Fitting a Minibinder to a DUF86 Protein

How can a small protein cover greasy side chains while satisfying the polar groups around them? Burying hydrocarbon usually pays, but stripping water from an unpaired charge is costly. The helices of our target, a DUF86 domain-containing protein from Bacillales, pose this problem to a 93-residue minibinder.

Target sequence: MQRNPKVFLEDILSAANKIQKYTKNMGYEAFLDNELVCDAVIKNILVIGEATKNIPEQIRQANPHIEWRKMSGMRDDDSWLFFY

Starting binder: DEDEDELIEKIDETLKDFGERMMEEMKEALEEIKEEIKSSKDDSESKEVILKLIEAAKKQLSDILKDGKSASELFSIVLEQLIAFIKAFRLLQ

The two are predicted to dock like this:
């Protein structure tokens, strides 16, 4: 393998922890009105999506309980069209 | 690889905790909107339709929590909804 998959797993965990930290103790209305927090959450969602695309197939197949395709699609605009 | 398994386990825990917490926050926000609509002086048929839609949305969120979805699936659903609301909110400004 050209890259260590541990690095991408660490990126996913770090971004998820940041999203949780940034939204902790914040009601939904306060979150929507806080442009800085919204931007930080969106950025970390994109980080998760990009890092997930780099997870090797061997790890994906060994961990089928994780919806790898949905996580990698968080960077894709099509994943944001669930209203349609 | 033990290190990879530990990272994956922590990811699952973080996604599950966030997904469950955000679902409860969304249900709470829908209840607050419902109470504002109930207290409004608007007495139209659309008021009753909107209240029924809010109750259906609350039930849908509760059903998602009970459905036994994986932590990553719950997380993805919540994040997709958050992204959609943020985009819609910014487009209306």
């Amino acid at each position: 393998m050209q890259r260590n998959p541990k690095v991408f797993l660490e990126d996913i965990l770090s971004a998820a922890n940041k999203i949780q930290k940034y939204t902790k103790n914040m009601g939904y209305e306060a979150f929507l009105d806080n442009e800085l927090v919204c931007d930080a959450v969106i950025k970390n969602i994109l980080v998760i999506g990009e890092a997930t695309k780099n997870i090797p197939e061997q790890i994906r197949q060994a961990n089928p309980h994780i919806e790898w395709r949905k996580m990698s699609g968080m960077r894709d605009d099509d994943s944001w069209l669930f209203f349609y | 690889d033990e290190d990879e398994d530990e990272l994956i386990e922590k990811i699952d825990e973080t996604l599950k905790d966030f997904g469950e917490r955000m679902m409860e926050e969304m249900k709470e926000a829908l209840e607050e909107i419902k109470e504002e609509i109930k207290s409004s002086k608007d007495d139209s048929e659309s008021k009753e339709v909107i209240l029924k839609l809010i109750e259906a949305a609350k039930k849908q969120l509760s059903d998602i929590l009970k459905d036994g979805k994986s932590a990553s699936e719950l997380f993805s659903i919540v994040l997709e909804q958050l992204i959609a609301f943020i985009k819609a909110f910014r487009l209306l400004q």

All structures and binding effects here are computed, and only experiments could confirm them. Substitutions are always in the binder, and each variant is compared with the baseline, the best design so far.

Problem. Binder Ile50 has no steady target contact, while Ser76 rests against target Lys70. What do p.Ile50Leu and p.Ser76Val do?

Solution. Predicted binding is far stronger, and both enter the baseline. Leu50 still lacks a steady contact, but Val76 adds target Met71 and Met74. Nonpolar packing against these methionines is the likely benefit, though neither substitution is tested alone.

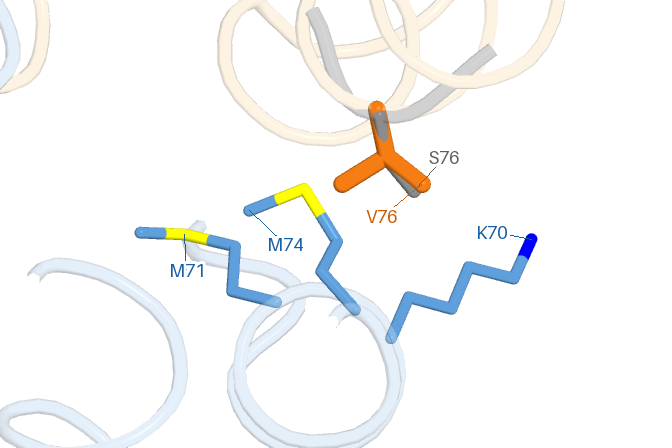
Here p.Ser76Val appears with the old side chain gray, the new one orange, and target Lys70, Met71 and Met74 blue. Throughout, dashed lines are the polar contacts of just the one model drawn; the description keeps to bonds found in a majority of the models.

Problem. Binder Ser72 touches target Ile66 and Met71 and hydrogen-bonds to the Glu67 backbone; binder Ile83 meets target Ile45 and Phe83. How do p.Ser72Val and p.Ile83Gln fare?

Solution. The pair is computed to be strongly unfavorable and is dropped. Val72 touches target Glu67 and Met71 but has no hydroxyl for the hydrogen bond, while polar Gln83 trades target Ile45 for Trp80. Either loss could matter.

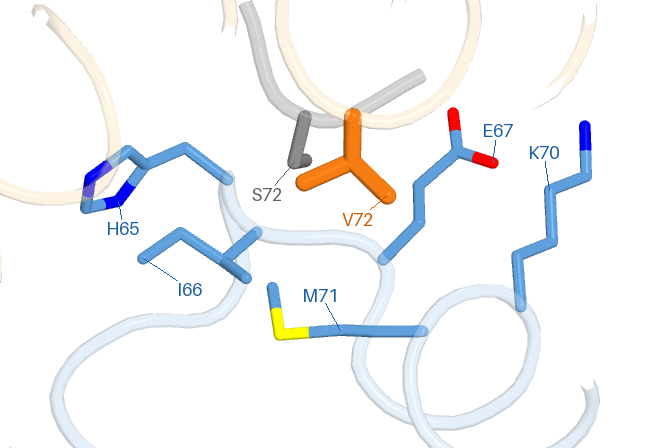
The site of p.Ser72Val is shown with target Ile66, Glu67 and Met71.

Problem. Binder Ile11 nestles among target Leu9, Ile12 and Leu13, and Val76 against target Lys70, Met71 and Met74. What follows from p.Ile11Met and p.Val76Asp?

Solution. Predicted binding is far weaker, so the baseline stays. No reliable bound arrangement emerges, leaving only conjecture: a carboxylate may be costly to bury beside methionines.

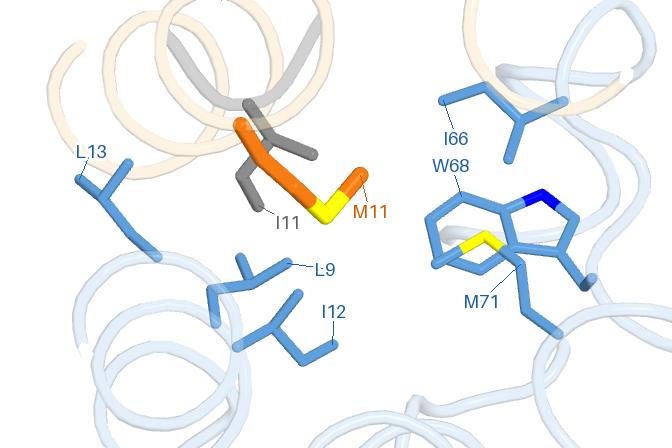
Target Leu9, Ile12 and Leu13 accompany p.Ile11Met.

Problem. Binder Glu4 touches target Lys6 and Leu9, Arg21 hydrogen-bonds to target Gln20 and Thr23, and Lys87 meets target Phe82. What about p.Glu4Pro, p.Arg21Lys and p.Lys87Ala?

Solution. This variant is computed to be unfavorable and is set aside. Pro4 only grazes target Leu9, Lys21 loses the hydrogen bonds, and Ala87 adds target Phe83. Lysine probably cannot replace arginine's fan of donors, though binder Asp3 also loses its salt bridge to target Lys6.

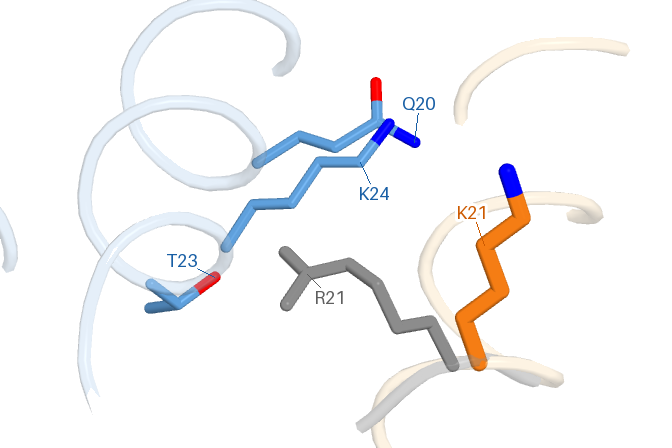
This view shows p.Arg21Lys with target Gln20, Thr23 and Lys24.

Problem. Binder Phe75 lies against target Ile48, and Lys87 against target Phe82. What happens with p.Phe75Val and p.Lys87Tyr?

Solution. Much weaker predicted binding leaves the baseline unchanged. Val75 has no steady contact, and Tyr87 meets target Trp80 instead. Valine may be too short to fill the ring's space.

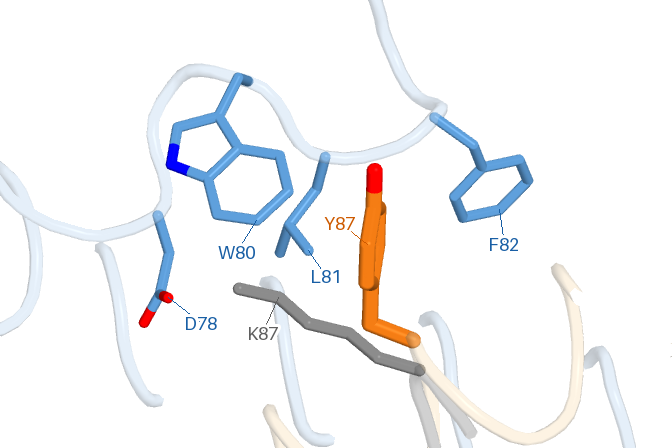
Target Trp80 and Phe82 are drawn beside p.Lys87Tyr.

Problem. Binder Ile8 contacts target Leu9 and Asn63, Leu79 target Ile45 and Met74, and Lys87 target Phe82. How do p.Ile8Arg, p.Leu79Ala and p.Lys87Arg affect binding?

Solution. The combination is computed to be very unfavorable and is discarded. Its placement on the target is uncertain. Charging one nonpolar contact while shrinking another plausibly undermines packing.

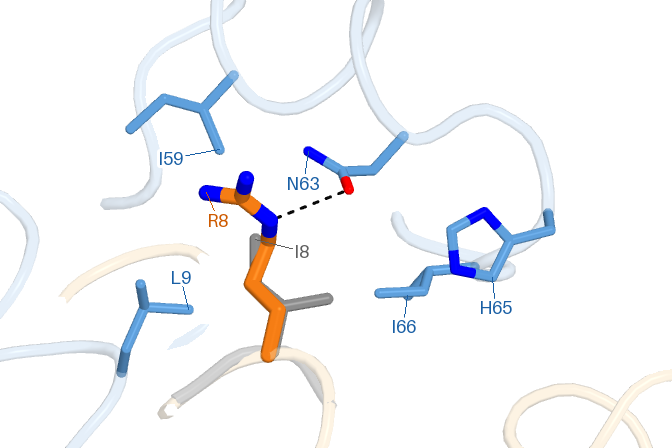
The view of p.Ile8Arg includes target Leu9, Ile59 and Asn63.

Problem. Binder Glu73 forms a salt bridge with target Lys70 but sits near the target's like-charged Glu67. Binder Ile8 touches target Leu9 and Asn63, and Ile83 target Ile45 and Phe83. What of p.Ile8Asn, p.Glu73Arg and p.Ile83Leu?

Solution. Predicted binding is far weaker, and none is kept. There is no trustworthy complex to inspect, but polarity at binder position 8 or repulsion from target Lys70 could be responsible.

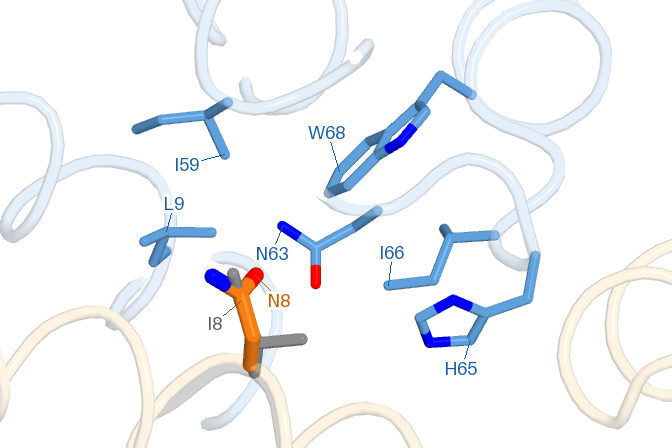
Target Leu9, Asn63 and Ile66 frame p.Ile8Asn.

Problem. Binder Lys10 leans on target Leu13, and Leu82 on target Phe31. Where do p.Lys10Glu and p.Leu82Lys lead?

Solution. They are computed to be strongly unfavorable, so the baseline holds. Both new residues keep their partners, but contact need not mean compatibility: Lys82 probably pays for bringing charge into a nonpolar patch.

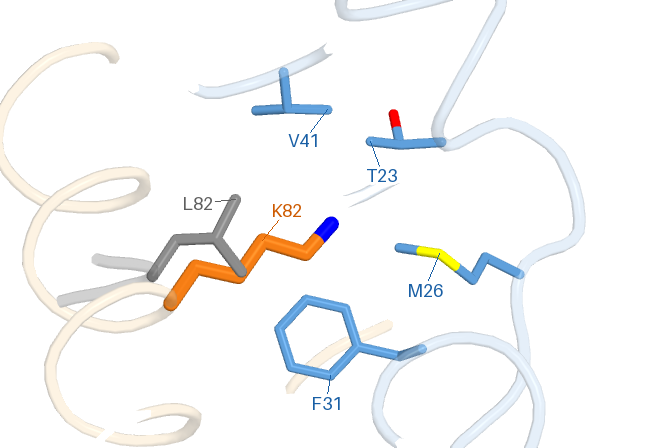
Here p.Leu82Lys is drawn with target Phe31 and Val41.

Problem. Return to binder Phe75 on target Ile48 and Lys87 on target Phe82. What would you expect of p.Phe75Tyr and p.Lys87Trp?

Solution. Predicted binding is much weaker, and both are dropped. Tyr75 retains its partner, Trp87 moves to target Phe83, and binder Phe18 loses target Thr23. These modest changes do not explain so large an effect.

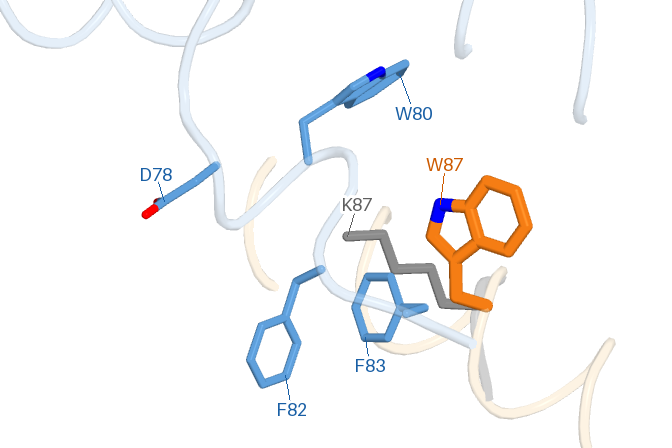
Target Trp80, Phe82 and Phe83 appear with p.Lys87Trp.

Problem. Binder Ile86 fits against target Phe31, Cys38 and Ile42, while Phe75 meets target Ile48. How do p.Phe75Leu and p.Ile86Trp compare?

Solution. Computed to be highly unfavorable, this variant is left behind. Leu75 switches to target Met74, and Trp86 loses target Phe31 while gaining Leu32 and Phe83. The indole may be too bulky to sit as isoleucine does.

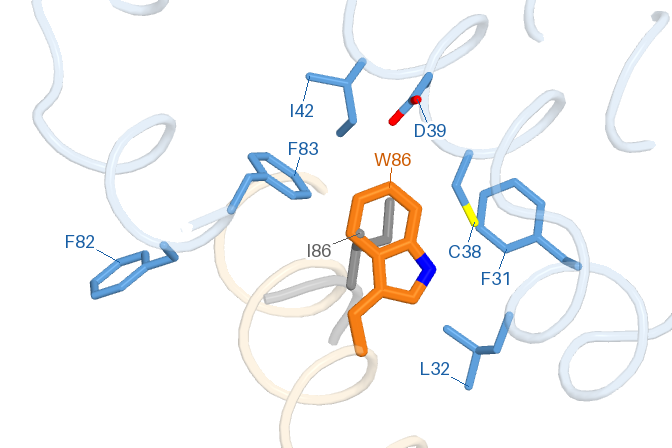
The site of p.Ile86Trp includes target Phe31, Leu32, Cys38 and Ile42.

Problem. Binder Leu15 touches target Met71, and Phe89 target Leu32 and Asp33. What comes of p.Leu15Met and p.Phe89His?

Solution. Predicted binding is stronger, and both join the baseline. Met15 keeps its partner, while His89 hydrogen-bonds to target Asp33 and the Leu32 backbone. A polar ring seems suited to this acidic spot, although methionine may contribute.

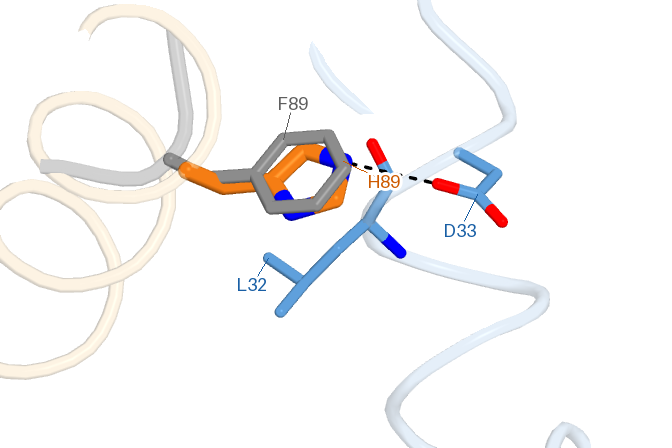
Target Leu32 and Asp33 lie beside p.Phe89His.

Problem. Binder Leu79 contacts target Ile45 and Met74, Ala84 has no steady partner, and Phe85 grazes target Leu32. What do p.Leu79Ile, p.Ala84Ile and p.Phe85Met bring?

Solution. Predicted binding is essentially unchanged, and the baseline stays. Ile79 adds target Trp80, Ile84 remains unengaged, and Met85 meets target Tyr28 and Leu32. Contacts lost elsewhere, with target Ala16 and Met74, may offset the gains.

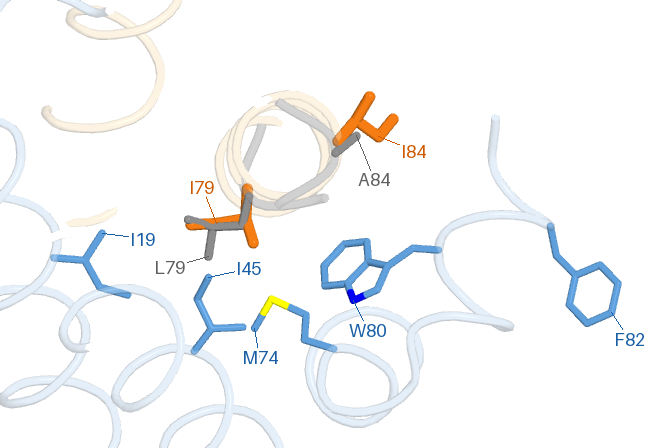
Both p.Leu79Ile and p.Ala84Ile appear with target Ile45, Met74 and Trp80.

Problem. Binder Thr14 touches target Ala16 and hydrogen-bonds to Asn17; binder Leu79 meets target Ile45 and Met74, and Leu82 target Phe31. What about p.Thr14Val, p.Leu79Ile and p.Leu82Ile?

Solution. The trio is computed to be favorable and is carried forward. All keep their packing partners, though the hydrogen bond disappears. Elsewhere, binder Ile8 gains target Ile66 and Trp68, and Met22 gains target Tyr28. A better overall fit seems likely, with no single substitution identifiable as the cause.

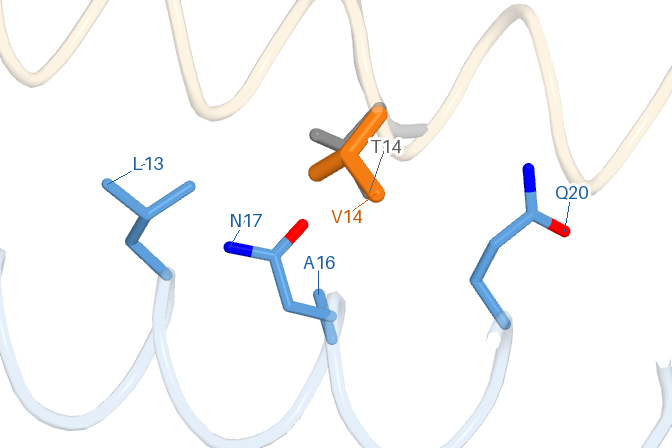
Target Ala16 and Asn17 are shown with p.Thr14Val.

Problem. Binder Glu25 brushes target Met26 and Tyr28, while Lys87 now meets target Phe82 and Phe83. How do p.Glu25Asp and p.Lys87Ala fare?

Solution. The pair is computed to be roughly neutral and is not adopted. Asp25 has no steady partner, and Ala87 only skims target Phe83, suggesting that the lost contacts contribute little.

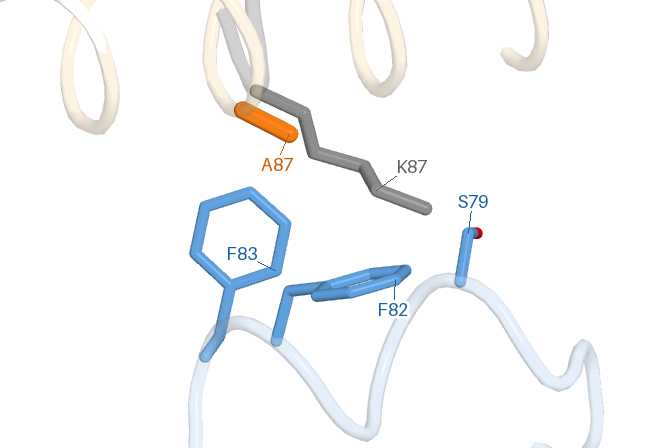
This view places p.Lys87Ala beside target Phe82 and Phe83.

Problem. Binder Met22 touches target Tyr28, Ile79 target Ile45 and Met74, and Ile86 target Phe31, Cys38, Ile42 and Phe83. What follows from p.Met22Leu, p.Ile79Val and p.Ile86Leu?

Solution. Predicted binding is weaker, so none is retained. Leu22 scarcely reaches target Tyr28, Val79 keeps its partners, and Leu86 exchanges target Phe31 for Leu32. Shape apparently matters even among similar nonpolar residues.

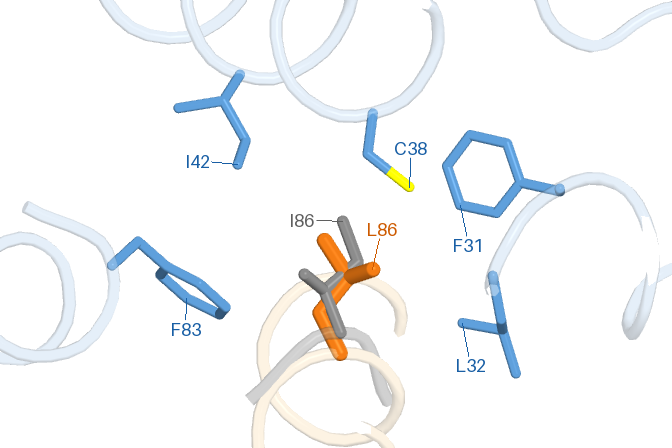
Target Phe31, Leu32 and Ile42 surround p.Ile86Leu.

Problem. Binder Met26 rests on target Tyr28, and Lys87 on target Phe82 and Phe83. What happens with p.Met26Val and p.Lys87Ala?

Solution. The variant is computed to be unfavorable, and the baseline stands. Ala87 keeps target Phe82, but binder Val26 and Met22 both lose target Tyr28. Since the same alanine appears in a neutral variant, uncovering the tyrosine is the likelier cause.

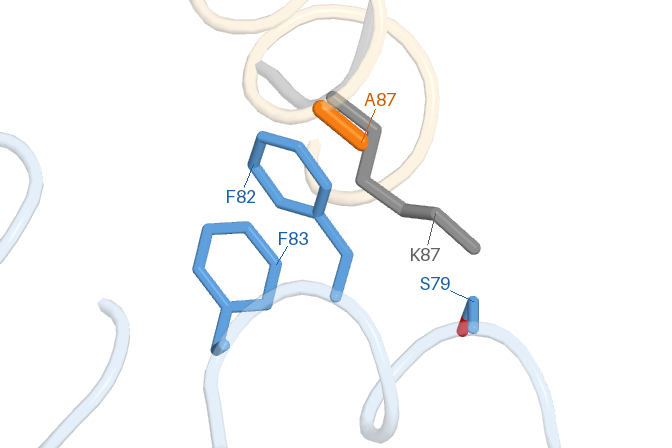
Target Ser79, Phe82 and Phe83 accompany p.Lys87Ala.

Problem. Binder Ser72 touches target Ile66 and hydrogen-bonds to the Glu67 backbone; binder Ile86 meets target Phe31, Cys38, Ile42 and Phe83. What do p.Ser72Leu and p.Ile86Tyr do?

Solution. Predicted binding is far weaker, and neither is kept. The binder shifts: Leu72 loses the hydrogen bond, Tyr86 touches only target Leu32, and binder Asp12 loses its bond to target His65. Added bulk may force the rearrangement.

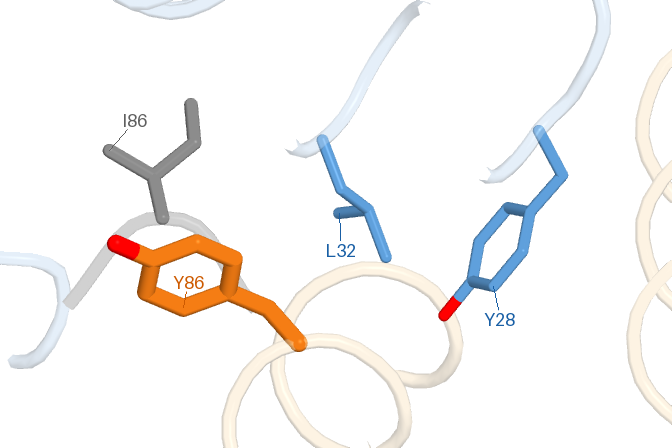
With the baseline overlaid on the variant, p.Ile86Tyr appears beside target Tyr28 and Leu32.

The best design carries p.Thr14Val, p.Leu15Met, p.Ile50Leu, p.Ser76Val, p.Leu79Ile, p.Leu82Ile and p.Phe89His, and its predicted binding is far stronger than the starting binder's.

Final binder: DEDEDELIEKIDEVMKDFGERMMEEMKEALEEIKEEIKSSKDDSESKEVLLKLIEAAKKQLSDILKDGKSASELFVIVIEQIIAFIKAHRLLQ

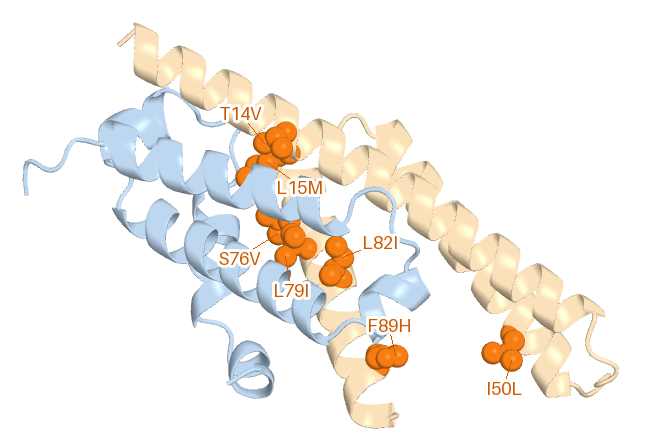
The final complex shows the target pale blue, the binder pale orange and the substituted side chains as orange spheres.

What does this target want? The predictions favor nonpolar faces on the binder's first and third helices. On the first, Ile8, Ile11, Val14, Met15 and Phe18 line the interface, while Met22 and Met26 cover target Tyr28. On the third, Phe75 reaches target Ile48, Val76 meets target Met71, and isoleucines at 79, 82, 83 and 86 cover target Phe31, Ile42 and Ile45.

They also favor hydrogen bonds from binder Arg21, Ser72 and His89, with Asp3 and Arg90 supplying salt bridges. They argue against charge at binder positions 76 and 82, polarity at 8, shortening at 26, larger nonpolar groups at 72, and aromatic bulk at 86 or 87. Because the substitutions come in groups, each preference remains an inference.